Designing an antibody against a gp53-like domain

The target is a gp53-like domain-containing protein from Enterobacteriaceae, and the sequence used here may be just one domain of it. The binder is an antibody Fv, made of a heavy and a light variable domain.

Target sequence: MLIAGVKTEFYVQWGNATVRNSTGVITLPVAFPNKRLLVLANDITEAATSVVTFGINTDASKSSFTFFSAIGSSESNAGQFAWLAIGY

Starting design: VH: EVQLVESGGGLVKPGGSLRLSCAASGFTFRFYVMHWVRQAPGKGLEWVSSIYSSSSDIYYADSVKGRFTISRDNSGNSLFLQMNSLRVEDTAVYYCARGLITVIGDGTDYTIDNWGQGTLVTVSS VL: QSVLTQTPSASGTPGQRVTISCSGSRSSADFDFVYWFQQFPGAAPQLLIYRYDYRPSGVPARFSGSKSDTSASLAISGLRSEDEAHYYCAAYNEKIGQYVFGGGTKVTVL

Here is the predicted structure of the unmutated complex.
């Protein structure tokens, strides 16, 4: 919990979303005071051969993130997914 | 510099067909929900159809279901509306519109943020 | 079928506050957010308010939105002659995948 030698509070935020599009913006419950460090997203599915994969935008937004979703190399609706965001 | 330019409107007889086009520029077209919204002369706005970025999710107003087909060409940055079995009550200005999707808490925002200029369709004997 | 009912008309003199209502059908709980569009004669609609009460960049602060249990309102404070237009509320019903517009409100500046 030290950033550059300073005691720093880390925030971990998570949720589920359902989006019928291959991209969208997820608004975080709480804006990170300083920086969004990491976002992970994972498909919520029982279909082993059609699992959606996620890319996360490179912007510096502290209050949101943009996802992109695909199956293999083809764009796909995100459908239902879980996400996790870490920052300080 | 989002731009949406509709074309393909005109005069057609009842029972006829028209194909509307919307050329999109200034944004990454394939990632946006696209809509057709129409406005009959002197009347309000009526949503017609929506197509999501994957083209797998398509929705129609009950008044046009089975007669109209929305489609998109993501490589050509174009949205289309094939209108068959046209009726006098389909007479309207047809607008192309861009949709955004933002999840906020347990709700989802489906803002329509940009509109084209419209193209007039007149269905008359 | 979802229906949005708007006040059909509203009027005021310059400087007055005008309020436009938009109420859903009995199934209005199907809508997460309400949007407002402004349309001048002969022009395409333009986004005025999104998510009940957010203004896009460039929309004057005299336009404000609000919500209650089953309805949304648009208020124009300090009415100006240039505010004379049609105003439409809209919402999206995620259960059926359909966008819905209200019937519109003509605002007249006296």
């Amino acid at each position: 919990m030290l950033i550059a030698g300073v005691k720093t509070e880390f925030y971990v935020q998570w949720g589920n979303a359902t989006v019928r599009n291959s991209t969208g913006v997820i608004t975080l419950p709480v804006a990170f005071p300083n920086k969004r460090l990491l976002v992970l997203a994972n498909d919520i599915t029982e279909a082993a051969t059609s699992v959606v994969t996620f890319g996360i935008n490179t912007d510096a937004s502290k209050s949101s993130f943009t996802f992109f979703s695909a199956i293999g190399s083809s764009e796909s609706n995100a459908g239902q997914f879980a996400w996790l965001a870490i920052g300080y | 510099e989002v731009q949406l330019v509709e074309s393909g409107g005109g005069l057609v007889k009842p029972g006829g067909s028209l194909r509307l086009s919307c050329a999109a520029s200034g944004f990454t077209f394939r990632f946006y929900v696209m809509h057709w919204v129409r406005q009959a002369p002197g009347k309000g706005l009526e949503w017609v159809s929506s197509i999501y970025s994957s083209s797998s999710d398509i929705y129609y107003a009950d008044s046009v279901k089975g007669r109209f087909t929305i489609s998109r060409d993501n490589s050509g940055n174009s949205l289309f509306l094939q209108m068959n079995s046209l009726r006098v009550e389909d007479t309207a200005v047809y607008y192309c519109a861009r949709g955004l999707i933002t999840v906020i808490g347990d709700g989802t925002d489906y803002t329509i943020d940009n509109w084209g200029q419209g193209t007039l369709v007149t269905v008359s004997s | 079928q979802s229906v949005l009912t708007q006040t059909p008309s509203a009027s005021g003199t310059p400087g007055q506050r005008v309020t436009i209502s938009c109420s859903g059908s009995r199934s209005s709980a199907d809508f997460d957010f309400v949007y407002w569009f402004q349309q001048f004669p002969g022009a395409a609609p333009q986004l005025l308010i999104y998510r009940y009460d957010y203004r896009p960049s460039g929309v004057p602060a005299r336009f404000s939105g609000s919500k209650s249990d089953t309805s949304a309102s648009l208020a124009i404070s300090g009415l100006r002659s240039e505010d004379e237009a049609h105003y439409y509320c809209a919402a999206y019903n995620e259960k059926i995948g359909q966008y819905v517009f209200g019937g519109g409100t003509k605002v007249t500046v006296l």

The site consists of strand residues Ala17 to Val19 and Thr23 to Thr27, the loop from Arg20 to Ser22 between them, and nearby Phe68 and Glu75 to Asn77. Antibody residues carry H: or L: for the heavy or light chain and are numbered sequentially along each chain, while target residues have no prefix.

Every structure and every change in binding described here is computed, not measured. Each design is compared with the baseline, meaning the best design up to that point.

Design 1. Once H:S53H and H:I104N are introduced, the antibody is predicted to become a weaker binder. In the baseline, H:Ser53 of CDR-H2 hydrogen bonds with Asn21 and Ser22, and H:Ile104 of CDR-H3 rests against Thr27. The variant cannot be placed reliably, so its contacts are unknown. Histidine may be too bulky to stand in for serine, though either mutation could be responsible.

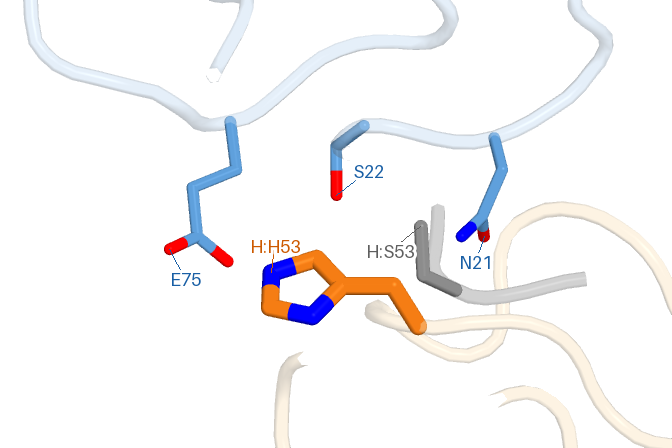
H:S53H beside Asn21, Ser22 and Glu75, with the old side chain in gray, the new one in orange and target residues in blue. The close-ups each come from a single predicted structure, whose polar contacts are dashed; the text follows the consensus of the predictions, so the two can differ.

Design 2. When H:F31K and H:V103K are applied, contact with the target should weaken sharply. H:Phe31 of CDR-H1 normally lies against Thr23 and Phe68, while H:Val103 meets Ile26 and pairs its backbone with Val25 and Thr27. No dependable pose emerges. Both mutations put a charge where a hydrophobic side chain sat, which is probably costly.

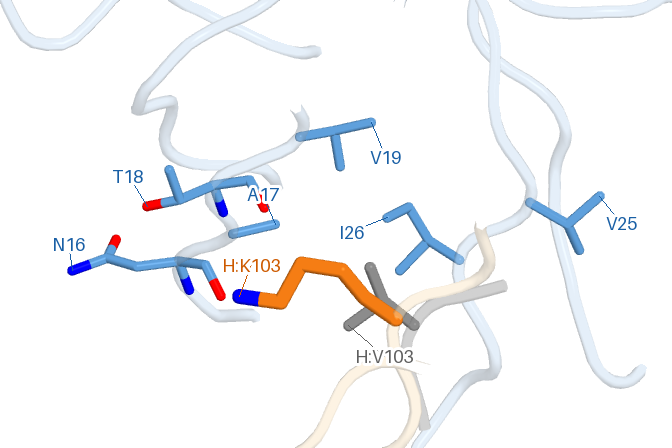
H:V103K laid onto the earlier design's pose, near Ala17, Val19, Val25 and Ile26.

Design 3. Upon mutation to H:F31K and H:S53A, the complex is expected to form far less readily. The pair removes the aromatic ring next to Phe68 and the hydroxyl that bonds to Asn21 and Ser22. The pose is again uncertain. Lysine at H:31 is a suspect in both this design and the previous one, but it is never tested alone.

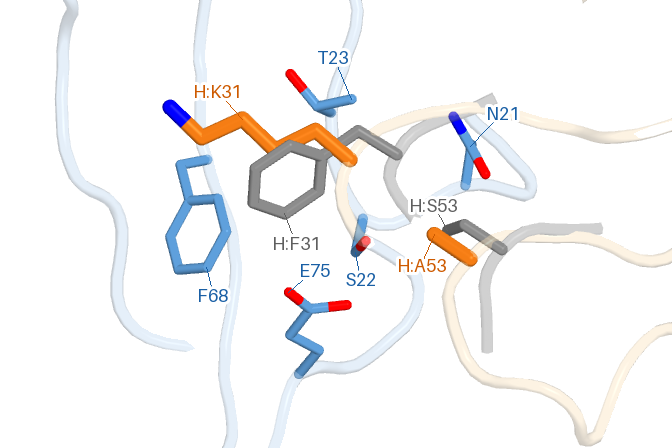
H:F31K and H:S53A with Asn21, Ser22, Thr23 and Phe68.

Design 4. Scoring H:T108N with L:G97L suggests better binding to the target. Neither original residue has a lasting contact. Now H:Asn108 of CDR-H3 hydrogen bonds to the Thr18 backbone, and L:Leu97 of CDR-L3 leans on Arg20. H:Leu100 also picks up Val25, while H:Tyr52 loses Arg20 and H:Ser54 loses its bond to Asn77. The gains apparently outweigh the losses, and this becomes the baseline.

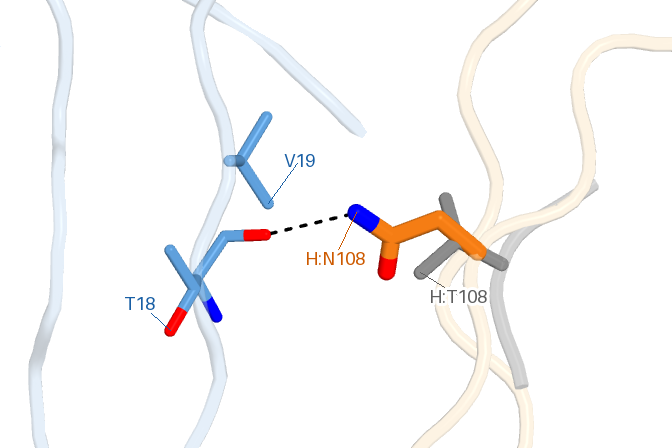
H:T108N next to Thr18 and Val19.

Design 5. With H:Y52E and H:S53L, the antibody's predicted hold on the target loosens greatly. The baseline sets the H:Tyr52 ring against Asn21, beside the hydrogen bonds of H:Ser53. Glutamate offers no ring and leucine no hydroxyl, so the grip on this loop is plausibly lost, although the model yields no trustworthy pose to check.

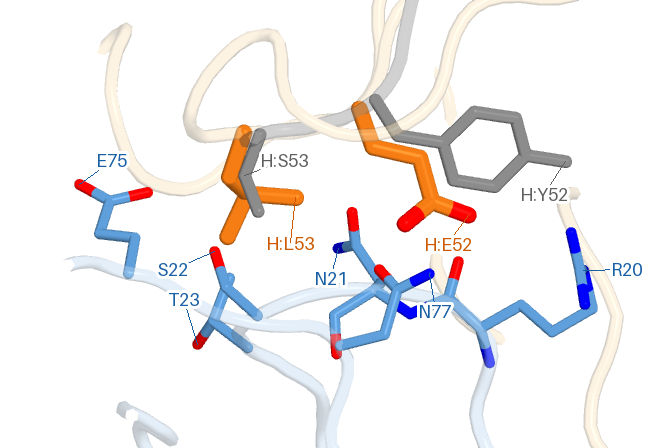
H:Y52E and H:S53L laid onto the earlier design's pose, around Arg20, Asn21 and Ser22.

Design 6. All told, the H:V33N and H:I104N variant is predicted to bind the target more weakly. H:Val33 of CDR-H1 and H:Ile104 only graze Asn21 and Thr27 respectively, and each new asparagine hydrogen bonds to that neighbour. However, the H:Val103 backbone loses its bond to the Thr27 side chain. New hydrogen bonds may bring little when they displace an existing one and pull polar groups out of water.

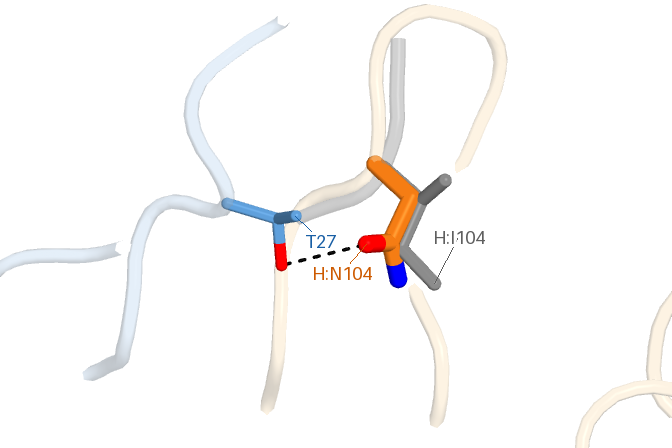
H:I104N beside Thr27.

Design 7. Once H:S53T and H:I104V are introduced, the antibody is modelled as a tighter binder. H:Thr53 keeps the serine's hydrogen bonds and adds close contact with Asn21 and Thr23, while H:Val104 brushes Thr27 just as isoleucine did. Threonine's extra methyl group is the likelier explanation, though the mutations are not separated. Both enter the baseline.

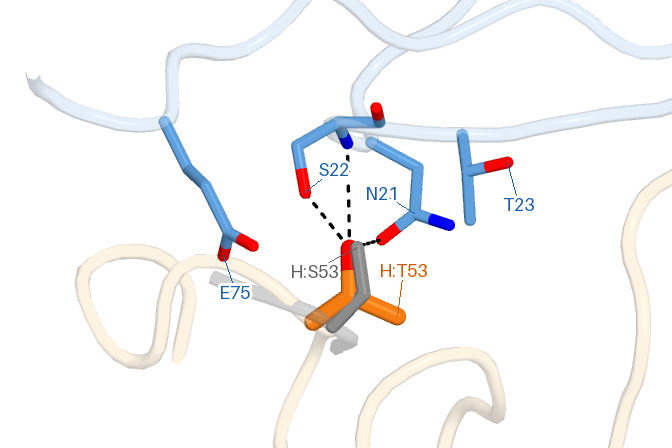
H:S53T among Asn21, Ser22, Thr23 and Glu75.

Design 8. When H:I101L and L:L97Y are applied, contact with the target should weaken. In CDR-H3, H:Leu101 keeps the contact with Val19 and the backbone bond to Val25, but gives up isoleucine's contact with Asn21. L:Tyr97 lies along Arg20 and hydrogen bonds to it, where leucine now makes only a glancing touch. The fit around Asn21 may matter more than extra contact with Arg20.

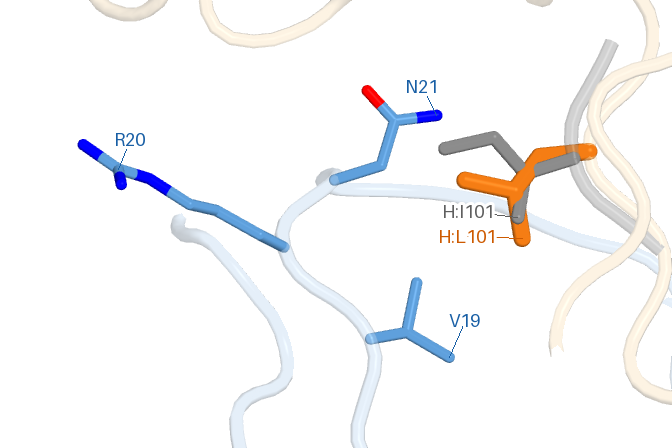
H:I101L with Val19, Arg20 and Asn21.

Design 9. Upon mutation to H:V33I and H:T53S, the complex is expected to form less readily. H:Ile33 skims Asn21 much as valine did. Serine retains the hydrogen bonds at H:53 but loses the snug fit against Asn21 and Thr23, although H:Phe31 regains Thr23. This is consistent with threonine's methyl group being useful.

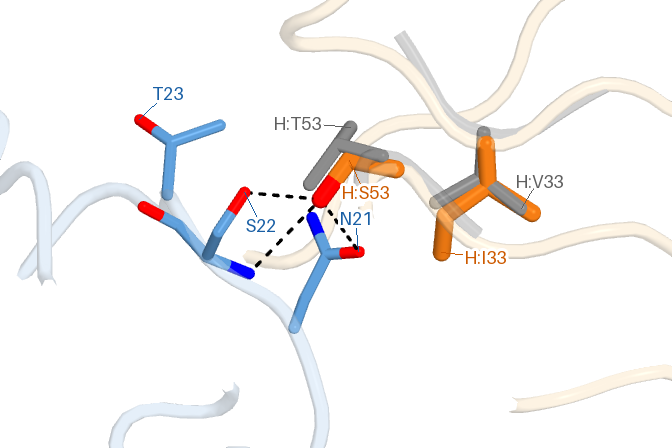
H:T53S and H:V33I near Asn21, Ser22 and Thr23.

Design 10. Scoring H:Y59R with H:N108D suggests much poorer binding. In the baseline, H:Tyr59 of CDR-H2 hydrogen bonds to Arg20, and H:Asn108 to the Thr18 backbone. The variant has no reliable pose. Arginine could repel Arg20, and aspartate cannot donate a hydrogen bond as asparagine can, so both are plausible causes.

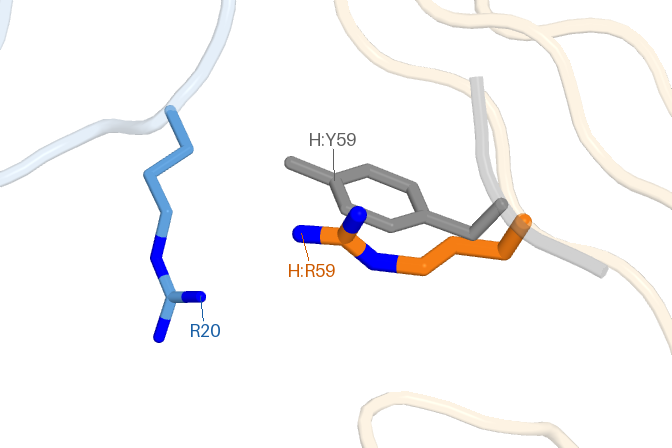
H:Y59R beside Arg20.

Design 11. With H:V33I and H:S54V, the predicted hold on the target tightens. This time H:Ile33 settles against Asn21. In CDR-H2, H:Val54 trades serine's faint contacts with Ser22, Glu75 and Asn77 for a firm one with Ser76. Since H:V33I also appears in the weaker design 9, its value may depend on its neighbours, or valine may supply the gain. The pair joins the baseline.

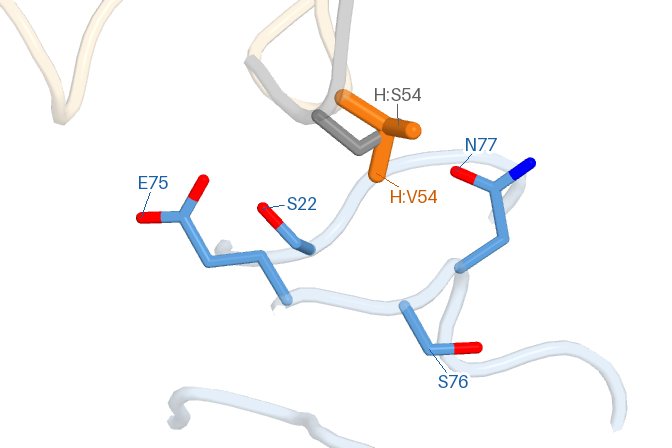
H:S54V with Ser22, Glu75, Ser76 and Asn77.

Design 12. All told, the H:F31N and H:T102I variant is predicted to bind about as well as the baseline. H:Asn31 only brushes Thr23 and Phe68, losing the ring's close contact with Phe68, while H:Ile102 of CDR-H3 sits against Val25 as threonine did. Either both changes are tolerated or their effects cancel. The baseline stays.

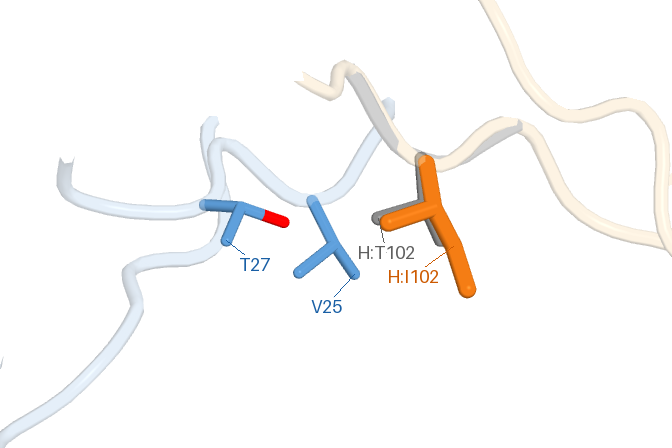
H:T102I next to Val25 and Thr27.

Design 13. Once H:T53V and H:L100F are introduced, the antibody is predicted to become a far weaker binder. Valine has threonine's shape and still meets Asn21, with the backbone bond intact, but the side-chain hydrogen bonds to Asn21 and Ser22 vanish. H:Phe100 also loses leucine's slight contact with Val25. The missing hydroxyl is the more persuasive cause, though it is not isolated.

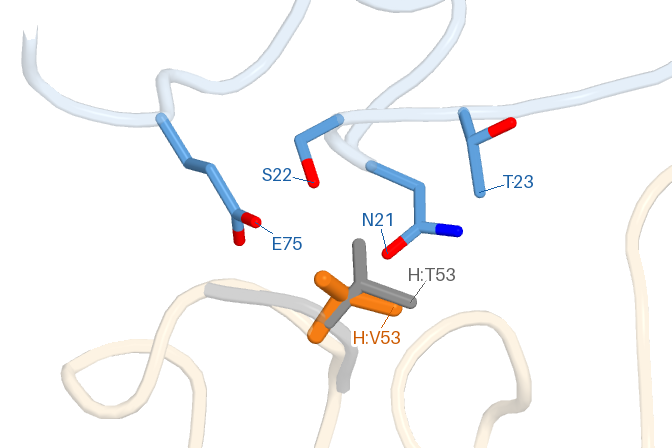
H:T53V among Asn21, Ser22, Thr23 and Glu75.

Design 14. When H:Y52Q and H:T102S are applied, contact with the target should weaken. H:Gln52 gains a hydrogen bond to the Arg20 backbone but abandons tyrosine's contact with Asn21, and the smaller H:Ser102 hardly reaches Val25. The new bond seemingly cannot repay the lost packing.

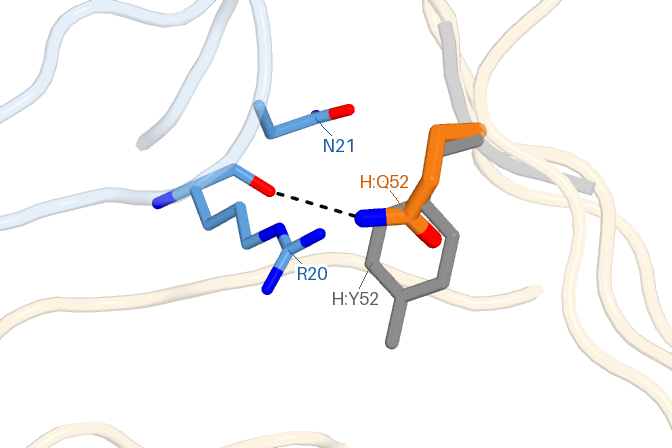
H:Y52Q beside Arg20 and Asn21.

Design 15. Upon mutation to H:V103L and L:L97V, the complex is expected to form far less readily. Yet H:Leu103 keeps valine's contacts with Ala17 and Ile26 and its backbone bonds to Val25 and Thr27, and L:Val97 sits closer against Arg20 than leucine did. The contacts do not explain this result.

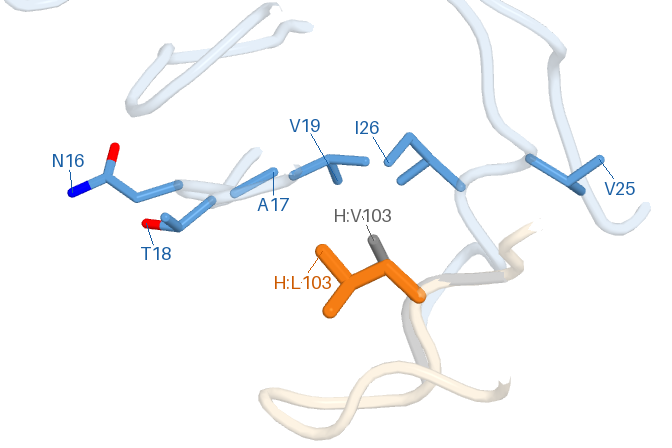
H:V103L with Ala17, Val19, Val25 and Ile26.

The best design overall is design 11, predicted to bind far better than the start and modelled with a confident interface. It carries H:V33I, H:S53T, H:S54V, H:I104V, H:T108N and L:G97L.

Final design: VH: EVQLVESGGGLVKPGGSLRLSCAASGFTFRFYIMHWVRQAPGKGLEWVSSIYTVSSDIYYADSVKGRFTISRDNSGNSLFLQMNSLRVEDTAVYYCARGLITVVGDGNDYTIDNWGQGTLVTVSS VL: QSVLTQTPSASGTPGQRVTISCSGSRSSADFDFVYWFQQFPGAAPQLLIYRYDYRPSGVPARFSGSKSDTSASLAISGLRSEDEAHYYCAAYNEKILQYVFGGGTKVTVL

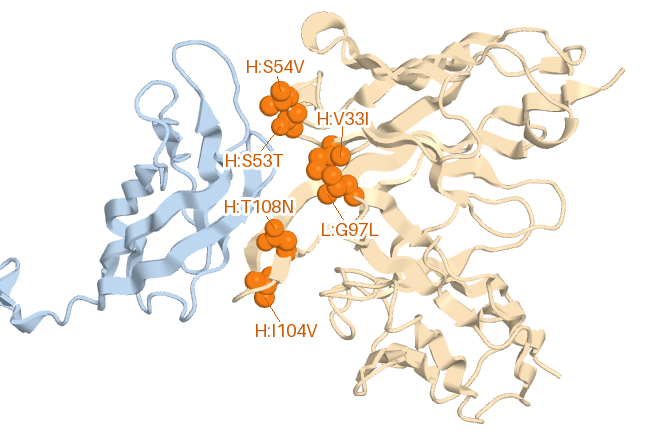
The whole final complex, with the target in pale blue, the antibody in pale orange and side chains that differ from the start as orange spheres.

The predictions favor a binder that grips the Asn21 and Ser22 loop and pairs with the adjoining strand. At the loop, H:53 is best served by a small side chain with a hydroxyl, preferably threonine, with H:Tyr52, H:Ile33 and H:Ile101 fitting around Asn21. Along the strand, H:Ile101 and H:Val103 supply backbone bonds to Val25 and Thr27 and hydrophobic contact with Ala17, Val19 and Ile26. Threonine or isoleucine at H:102 covers Val25.

At the edges, the favored designs have asparagine at H:108 for the Thr18 backbone and valine at H:54 for Ser76. H:Arg30 forms a salt bridge with Glu75 and H:Asp57 bonds to Asn77, though neither is varied here.

Because the mutations come in pairs, the cautions are inferences. The predictions argue against losing the hydroxyl at H:53, replacing H:Val103, adding charge at H:31, H:52, H:59 or H:108, and trading close packing for an extra hydrogen bond.